Mutating a helical minibinder against fatty acyl-CoA reductase

The surface of fatty acyl-CoA reductase covered by this binder ran from a hydrophobic N-terminal helix, across a patch of glycine, aromatic and aliphatic residues, to an arginine-rich stretch near the C-terminus.

Target sequence: MSVLPRVLDVVADRTVVPGYTKLGFLLRKRFWAPLPPDALRGKRVLITGANSGLGKAAATAMARLGGTVHLVVRDAERGERAKSGIQAEVPGAAIRVDLCDVSDLDDVRRFAATVTDVDVLVHNAGTLPPERTETAQGNEVTLATHVLGPHLLTELLTPALREGEPGRVIFVSSGGMYSQPLRIDDPQYLDGEYNGTKAYARTKRMQVVLALLWGRRLECDGITVHSTHPGWAATPGVTDSLPGFAKLMGPLLRDAEQGADTVVWLAAAEEGGRPETTGQFWHDRAPRPAHYLRRTRETAAQREALWQFCEERTGR

The starting binder had 68 residues in three helices: SDELMAALEELLRVLDWDDPDDVEAFPDFLEILAFAEEMSSGTEEELEAEFVDLMEEFIEYIEEYHAQ

This is the structural model for those sequences.
Amino acid sequence: MSVLPRVLDVVADRTVVPGYTKLGFLLRKRFWAPLPPDALRGKRVLITGANSGLGKAAATAMARLGGTVHLVVRDAERGERAKSGIQAEVPGAAIRVDLCDVSDLDDVRRFAATVTDVDVLVHNAGTLPPERTETAQGNEVTLATHVLGPHLLTELLTPALREGEPGRVIFVSSGGMYSQPLRIDDPQYLDGEYNGTKAYARTKRMQVVLALLWGRRLECDGITVHSTHPGWAATPGVTDSLPGFAKLMGPLLRDAEQGADTVVWLAAAEEGGRPETTGQFWHDRAPRPAHYLRRTRETAAQREALWQFCEERTGR
Amino acid sequence: SDELMAALEELLRVLDWDDPDDVEAFPDFLEILAFAEEMSSGTEEELEAEFVDLMEEFIEYIEEYHAQ
Repeated sequence: MSVLPRVLDVVADRTVVPGYTKLGFLLRKRFWAPLPPDALRGKRVLITGANSGLGKAAATAMARLGGTVHLVVRDAERGERAKSGIQAEVPGAAIRVDLCDVSDLDDVRRFAATVTDVDVLVHNAGTLPPERTETAQGNEVTLATHVLGPHLLTELLTPALREGEPGRVIFVSSGGMYSQPLRIDDPQYLDGEYNGTKAYARTKRMQVVLALLWGRRLECDGITVHSTHPGWAATPGVTDSLPGFAKLMGPLLRDAEQGADTVVWLAAAEEGGRPETTGQFWHDRAPRPAHYLRRTRETAAQREALWQFCEERTGR
Repeated sequence: SDELMAALEELLRVLDWDDPDDVEAFPDFLEILAFAEEMSSGTEEELEAEFVDLMEEFIEYIEEYHAQ
């Protein structure tokens, strides 16, 4: 199937390189105010899935800003290697390794009970299995990893986030969410032939909706909640979900540090703590529309159905 | 196909390359096309028709945005 390469050939012949590329990032960066070098001093940051890719790049950048960064990972050995790599790059970085499989709701409860302080919670852990897989709790694994685990963790860590000033929650979504409506009619992906990329994109849309809903719920606490996407970055999120696109675009892809920029900015900049920014979807440090297609728009009732589903499946 | 190229030409025509919001939206739309192709199980002709439908919906978004 080769329709996209033909479209991209025409685009390349007719236009300048799109803004999501490495070049677009470098051009936009010239107009951004730099973050203060100690912007996260005294702040505790938890980043799920932080042993590689975008999560590790975000952790590295936040450690440079003075943060105490917890790499929340499934595998202790991978976590310790990531910690060592970050500390080699950023001498004196305050890095901790915590174990949690966010797809396992019992493990989320165990982990959350150990957390007393958090200023920034970054839901970055992701997965894209080739076949439909269920967790021990009977949830489809991309749903559990991207949606249910993060929902439960946010709920359980809300008391700790209240102690921050301000506490912040960031969902790392994907540009793939633009392709999908809110599939609350089949959140477990039981109907039709399973497609891992479609499951990935569906659950990334749910994250954008959850960030909106959590932003509303936590507004009275002064906690802001955001979602964001990395653009066209050479990270597992892009390379696993769009392998043909990643191969085609190769040298134009942003690196993981560039892909993590908006996550770091939401965590560290004053804008990420301002009440008026809560519940929004972000790219390249600017709020973005959540829909480009009429077919993907959801109703308020569908958003409420997602919330109720998450509450039921997480035992809340 | 001629229909695919016509839709793409119209899309490129309606984008205002001096408008930063259009410039930002276009890469997002290309990612939609990439996901549509990756998720496709149909023929190349069926995928081309889906691309045309997606382009027409995106053109509608751009035109509505500019009308505001």

All structures and binding effects described here were computed rather than measured, and only experiments could confirm them. Each mutant was made from the running best, initially the starting binder, and compared with it.

The first mutant combined Trp17 to Gln with Glu44 to Met, and gave a large predicted loss. The binder's loop residue Trp17 had rested on target Thr15, while Glu44, in its third helix, had formed a salt bridge with target Arg6. The mutant could not be placed reliably on the target, so its contacts were unknown, and neither mutation could be blamed alone.

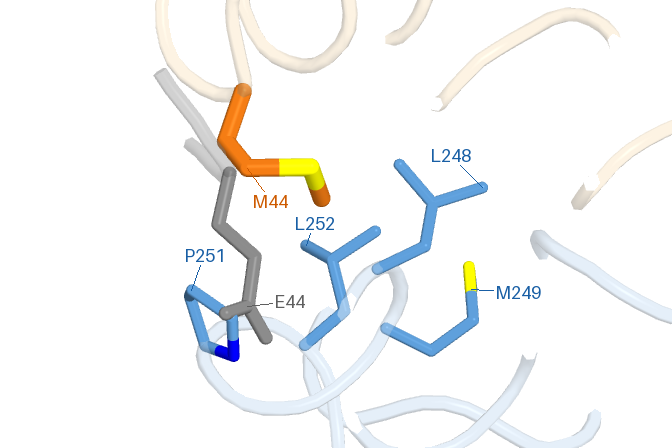
Glu44 to Met near target Leu248, Met249, Pro251 and Leu252, with the old binder laid onto the new pose (old side chain gray, new orange, target residues blue). The close-ups each come from a single predicted structure, whose polar contacts are dashed; the discussion ignores those that don't recur across predictions.

Met39 to Gln, in the second helix, made a poorer predicted binder. Both side chains lay against target Thr197 and Lys198, and glutamine added a hydrogen bond to target Gln180. That bond may not have repaid the cost of removing water from a polar amide.

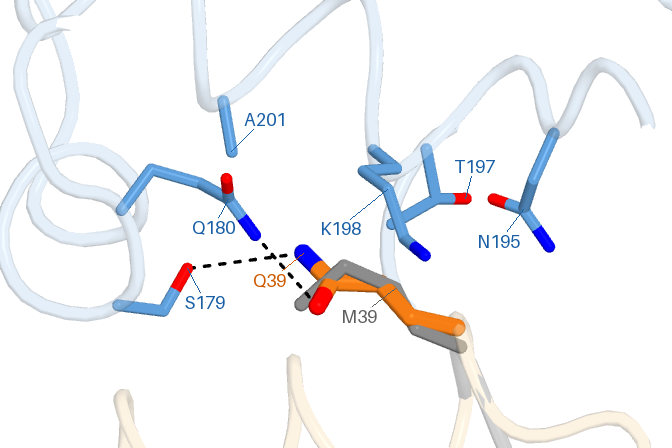
Met39 to Gln beside target Gln180, Thr197 and Lys198.

With Glu31 to Met, also in the second helix, the design was expected to be a stronger binder, and it became the running best. Glutamate had touched target Gly175 and hydrogen-bonded to the backbone of target Gly176. Methionine instead reached the target's Trp232, Leu242 and Phe245. A flexible nonpolar chain probably suited these hydrophobic neighbours better than a charge did.

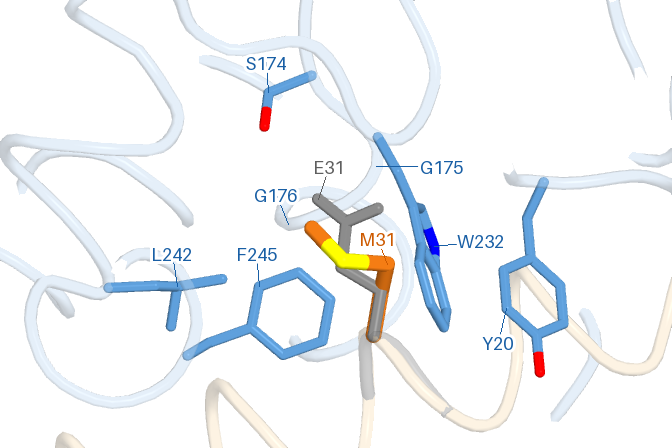
Glu31 to Met among target Gly175, Gly176, Trp232, Leu242 and Phe245.

Pairing Glu24 to Tyr with Phe35 to Trp, both in the second helix, brought a predicted loss. Tyrosine replaced a salt bridge to target Arg28 with a hydrogen bond and packing. Tryptophan kept the phenylalanine's partners and added target Tyr200, but binder Ile32 lost touch with target Ser179, as did binder Glu38 with target Thr197. The larger ring may have displaced its neighbours, although this pair alone could not establish that.

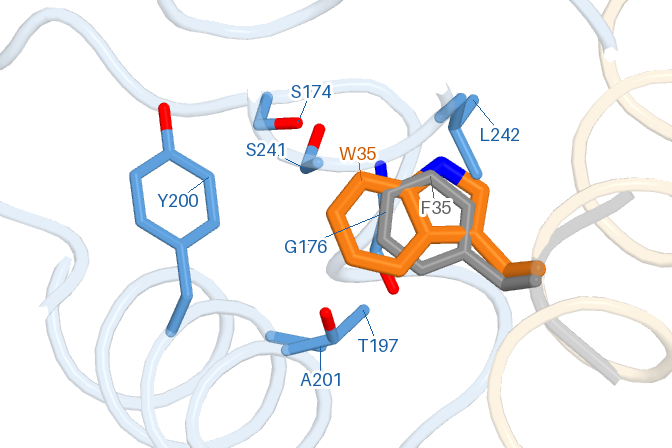
Phe35 to Trp among target Gly176, Thr197, Tyr200 and Ala201.

Pro20 to Glu together with Met39 to Ile produced a predicted gain, and both were carried forward. Neither residue at position 20, early in the second helix, made a lasting target contact. Isoleucine kept methionine's packing against target Thr197 and Lys198, and binder Asp28 gained a hydrogen bond to target Tyr178. The contacts did not reveal which mutation mattered.

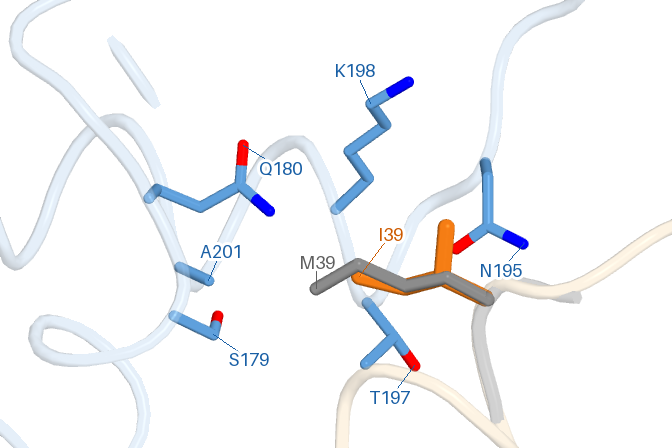
Met39 to Ile beside target Thr197 and Lys198.

The Ile39 to Gln mutant was expected to be a weaker binder. Glutamine stayed against target Thr197 and Lys198 and hydrogen-bonded to target Ser179 and Gln180. It had now fallen behind both methionine and isoleucine, suggesting that nonpolar packing mattered more here than added hydrogen bonds.

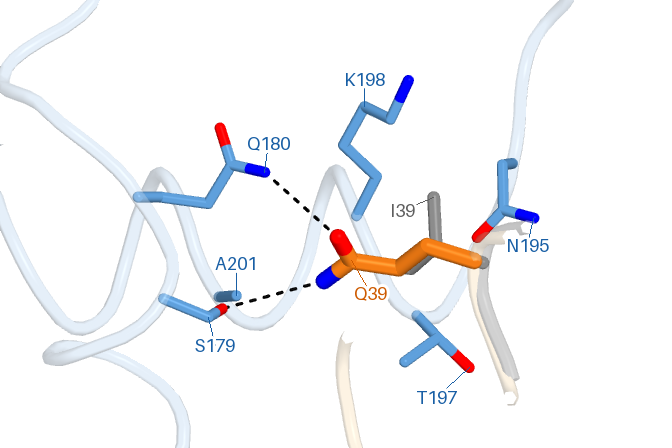
Ile39 to Gln beside target Ser179, Gln180, Thr197 and Lys198.

Glu38 to Met, in the second helix, made a far poorer predicted binder. Glutamate had lain against target Thr197, Leu242 and Pro243. No trustworthy arrangement of the mutant complex emerged, so the contacts could not explain the result.

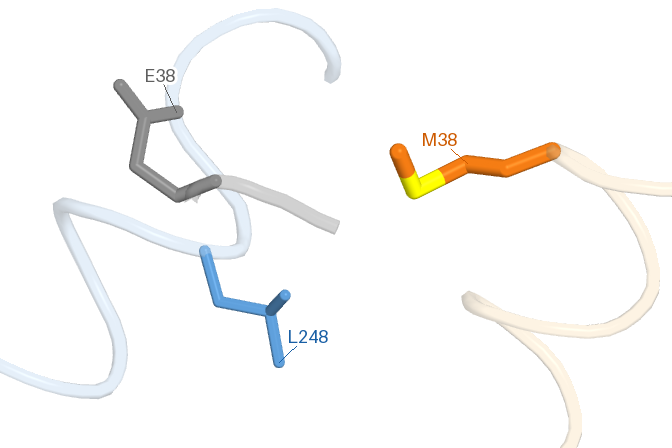
Glu38 to Met near target Leu248, with the old binder laid onto the new pose.

Ala34 to Leu and Leu47 to Glu together gave a predicted loss. In the second helix, leucine retained alanine's contacts with target Leu242 and Phe245 and also reached target Leu4. In the third, glutamate took over the contact with target Val3. Elsewhere, binder Leu30 lost target Leu8, binder Glu38 lost target Pro243, and binder Glu37 lost its bond to the backbone of target Val3. Crowding at position 34 or a charge against valine could have been responsible.

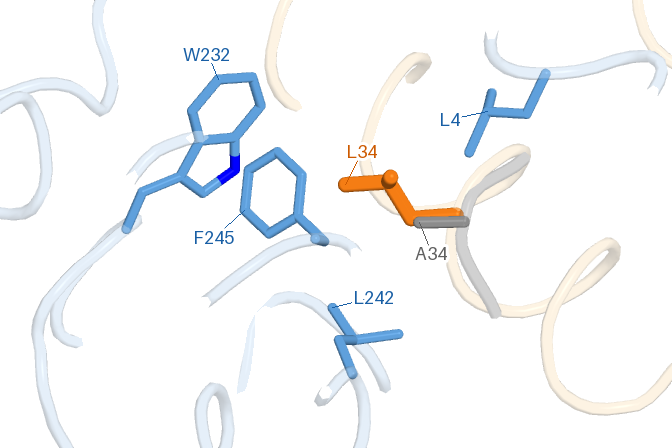
Ala34 to Leu among target Leu4, Trp232, Leu242 and Phe245.

Glu48 to His, in the third helix, left predicted binding about the same and was not kept. Packing against target Val3 persisted, while the salt bridge to target Arg6 became a hydrogen bond, apparently an adequate substitute.

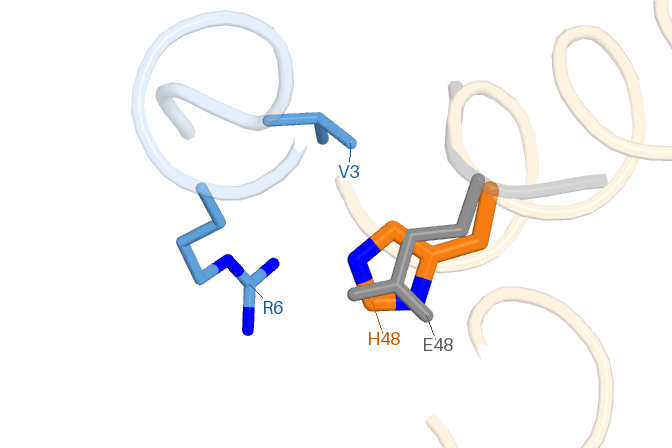
Glu48 to His beside target Val3 and Arg6.

A mutant carrying Asp28 to His and Leu33 to Val, both in the second helix, was expected to be a much weaker binder. Aspartate had hydrogen-bonded to target Tyr20, Tyr178 and Tyr292. Histidine kept only the first of these bonds and added one to target His229. Valine packed against target Leu4, which leucine had only grazed, but binder Phe51 and Leu54 lost target Leu4 and Leu293, respectively. A compact carboxylate plausibly fitted the tyrosine hydroxyls better than a ring, though valine may have shared the blame.

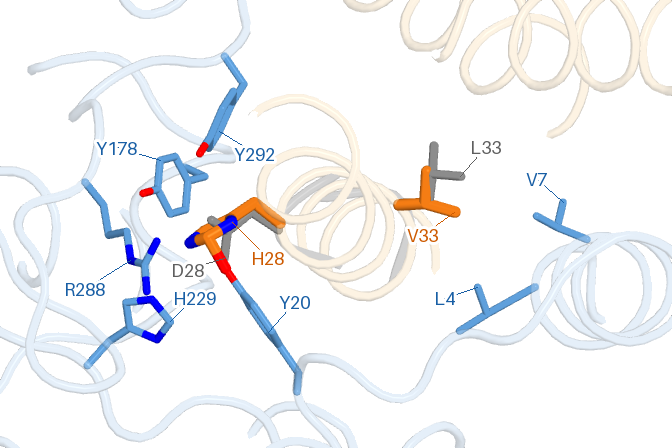
Asp28 to His and Leu33 to Val with target Leu4, Tyr20, Tyr178, His229 and Tyr292.

Glu24 to Tyr on its own made a better predicted binder and became the running best. Glutamate had formed a salt bridge with target Arg28 and touched target Arg288. Tyrosine lay against both, as well as target His283 and Asp284, and hydrogen-bonded to the target's Arg28 and Asp284. A neutral ring bearing a hydroxyl probably suited this patch of mixed charge. The result also pointed to binder Trp35 as the liability in the earlier pair, although the background had since changed.

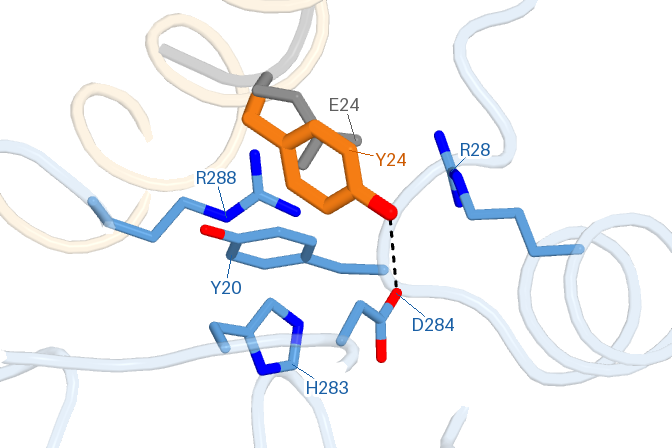
Glu24 to Tyr among target Arg28, His283, Asp284 and Arg288.

Glu37 to Gln, in the second helix, made no appreciable difference to predicted binding and was set aside. Both side chains hydrogen-bonded to the backbone of target Val3 and Leu4, and glutamine also bonded to target Ser2. The charge therefore seemed dispensable.

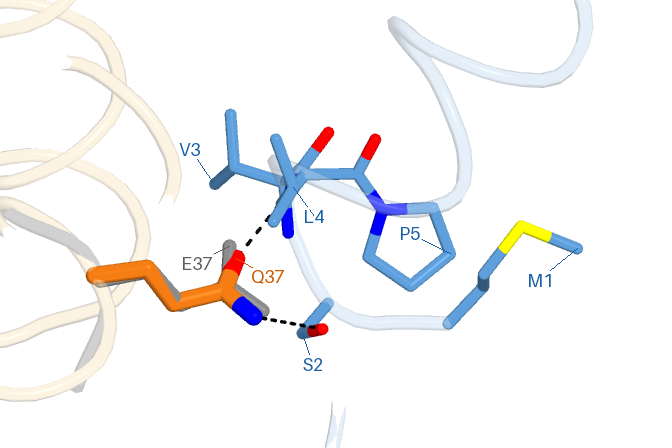
Glu37 to Gln beside target Ser2, Val3 and Leu4.

Combining Ile39 to Gln with Leu54 to Ile led to a predicted loss. Glutamine again bonded to target Ser179 and Gln180. In the third helix, isoleucine kept leucine's contact with target Leu293 but lost target Arg295. The earlier results made glutamine a likely cause, leaving the effect at position 54 unresolved.

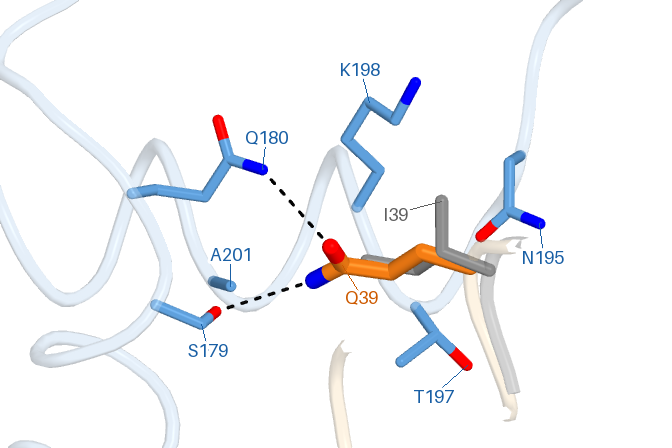
Ile39 to Gln with target Ser179, Gln180, Thr197 and Lys198.

After Val23 to Leu, in the second helix, predicted binding was essentially unchanged, and the running best stood. Valine had only brushed target Val17 and Arg28, and leucine found no steady partner, consistent with a position at the rim of the interface.

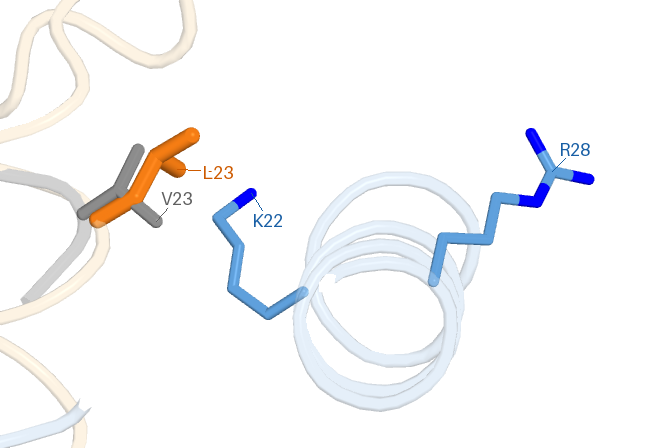
Val23 to Leu near target Lys22 and Arg28.

Glu57 to Trp, in the third helix, yielded a poorer predicted binder. Glutamate had hydrogen-bonded to the backbone of target Arg294 and Arg295 and formed a salt bridge with the latter. Tryptophan merely leaned on target Arg294, and binder Leu54 lost touch with target Arg295. Bulk apparently could not replace the carboxylate's polar interactions.

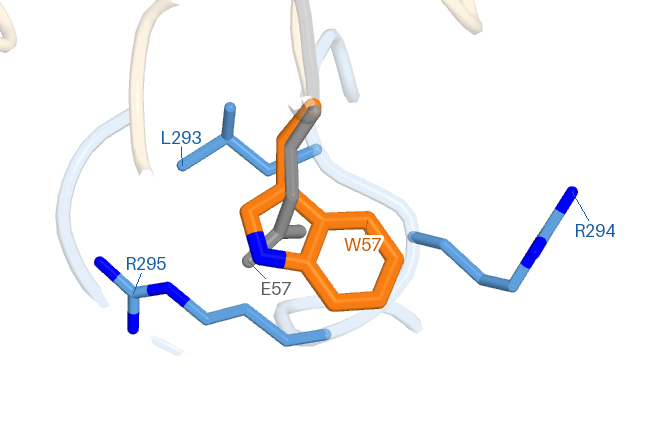
Glu57 to Trp beside target Leu293, Arg294 and Arg295.

With Glu38 to Met and Asp53 to Ser, the design was expected to be a stronger binder, and both mutations were kept. Methionine held on to target Thr197 but gave up target Leu242 and Pro243. In the third helix, serine hydrogen-bonded to target Arg295, which aspartate had scarcely reached. Packing also shifted more widely: binder Leu4, Leu33 and Phe35 gained contacts, while binder Pro27, Leu30 and Met31 lost some. Glu38 to Met alone had caused a large predicted loss, so its effect seemed to depend on context. Because binder Tyr24 had also arrived since then, serine could not be given sole credit.

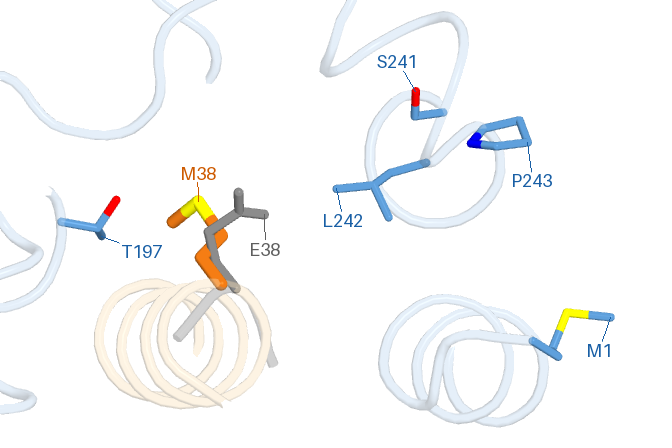
Glu38 to Met near target Thr197, Leu242 and Pro243.

This was the best design overall, and a far better predicted binder than the start. It carried Pro20 to Glu, Glu24 to Tyr, Glu31 to Met, Glu38 to Met, Met39 to Ile and Asp53 to Ser. In its modelled complex, binder Glu20 now formed a salt bridge with target Arg30.

Final sequence: SDELMAALEELLRVLDWDDEDDVYAFPDFLMILAFAEMISSGTEEELEAEFVSLMEEFIEYIEEYHAQ

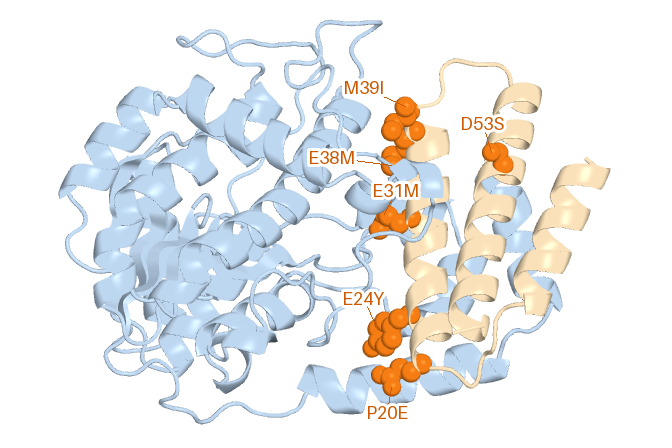
The whole final complex, with the target pale blue, the binder pale orange and the side chains that differ from the start as orange spheres.

The predictions favored a binder whose second helix presented a largely nonpolar face: methionine at 31 near target Trp232, phenylalanine at 35 against target Tyr200 and Ala201, and a hydrophobic residue at 39 against target Thr197 and Lys198. Binder Leu8, Phe51 and Met55 covered the target's N-terminal helix, though they were never varied. Around this core, the favored polar groups were tyrosine at 24 beside target Asp284, probably aspartate at 28 among the target's tyrosines, glutamate or glutamine at 37 against the target's N-terminal backbone, and glutamate at 57 facing target Arg295. The predictions disfavored glutamine at 39 and tryptophan at 57. Less directly, they argued against larger residues at 28, 34 and 35, a charge at 47, and replacing binder Trp17 and Glu44 together. Methionine at 38 was favored only in the company of binder Tyr24 and Ser53.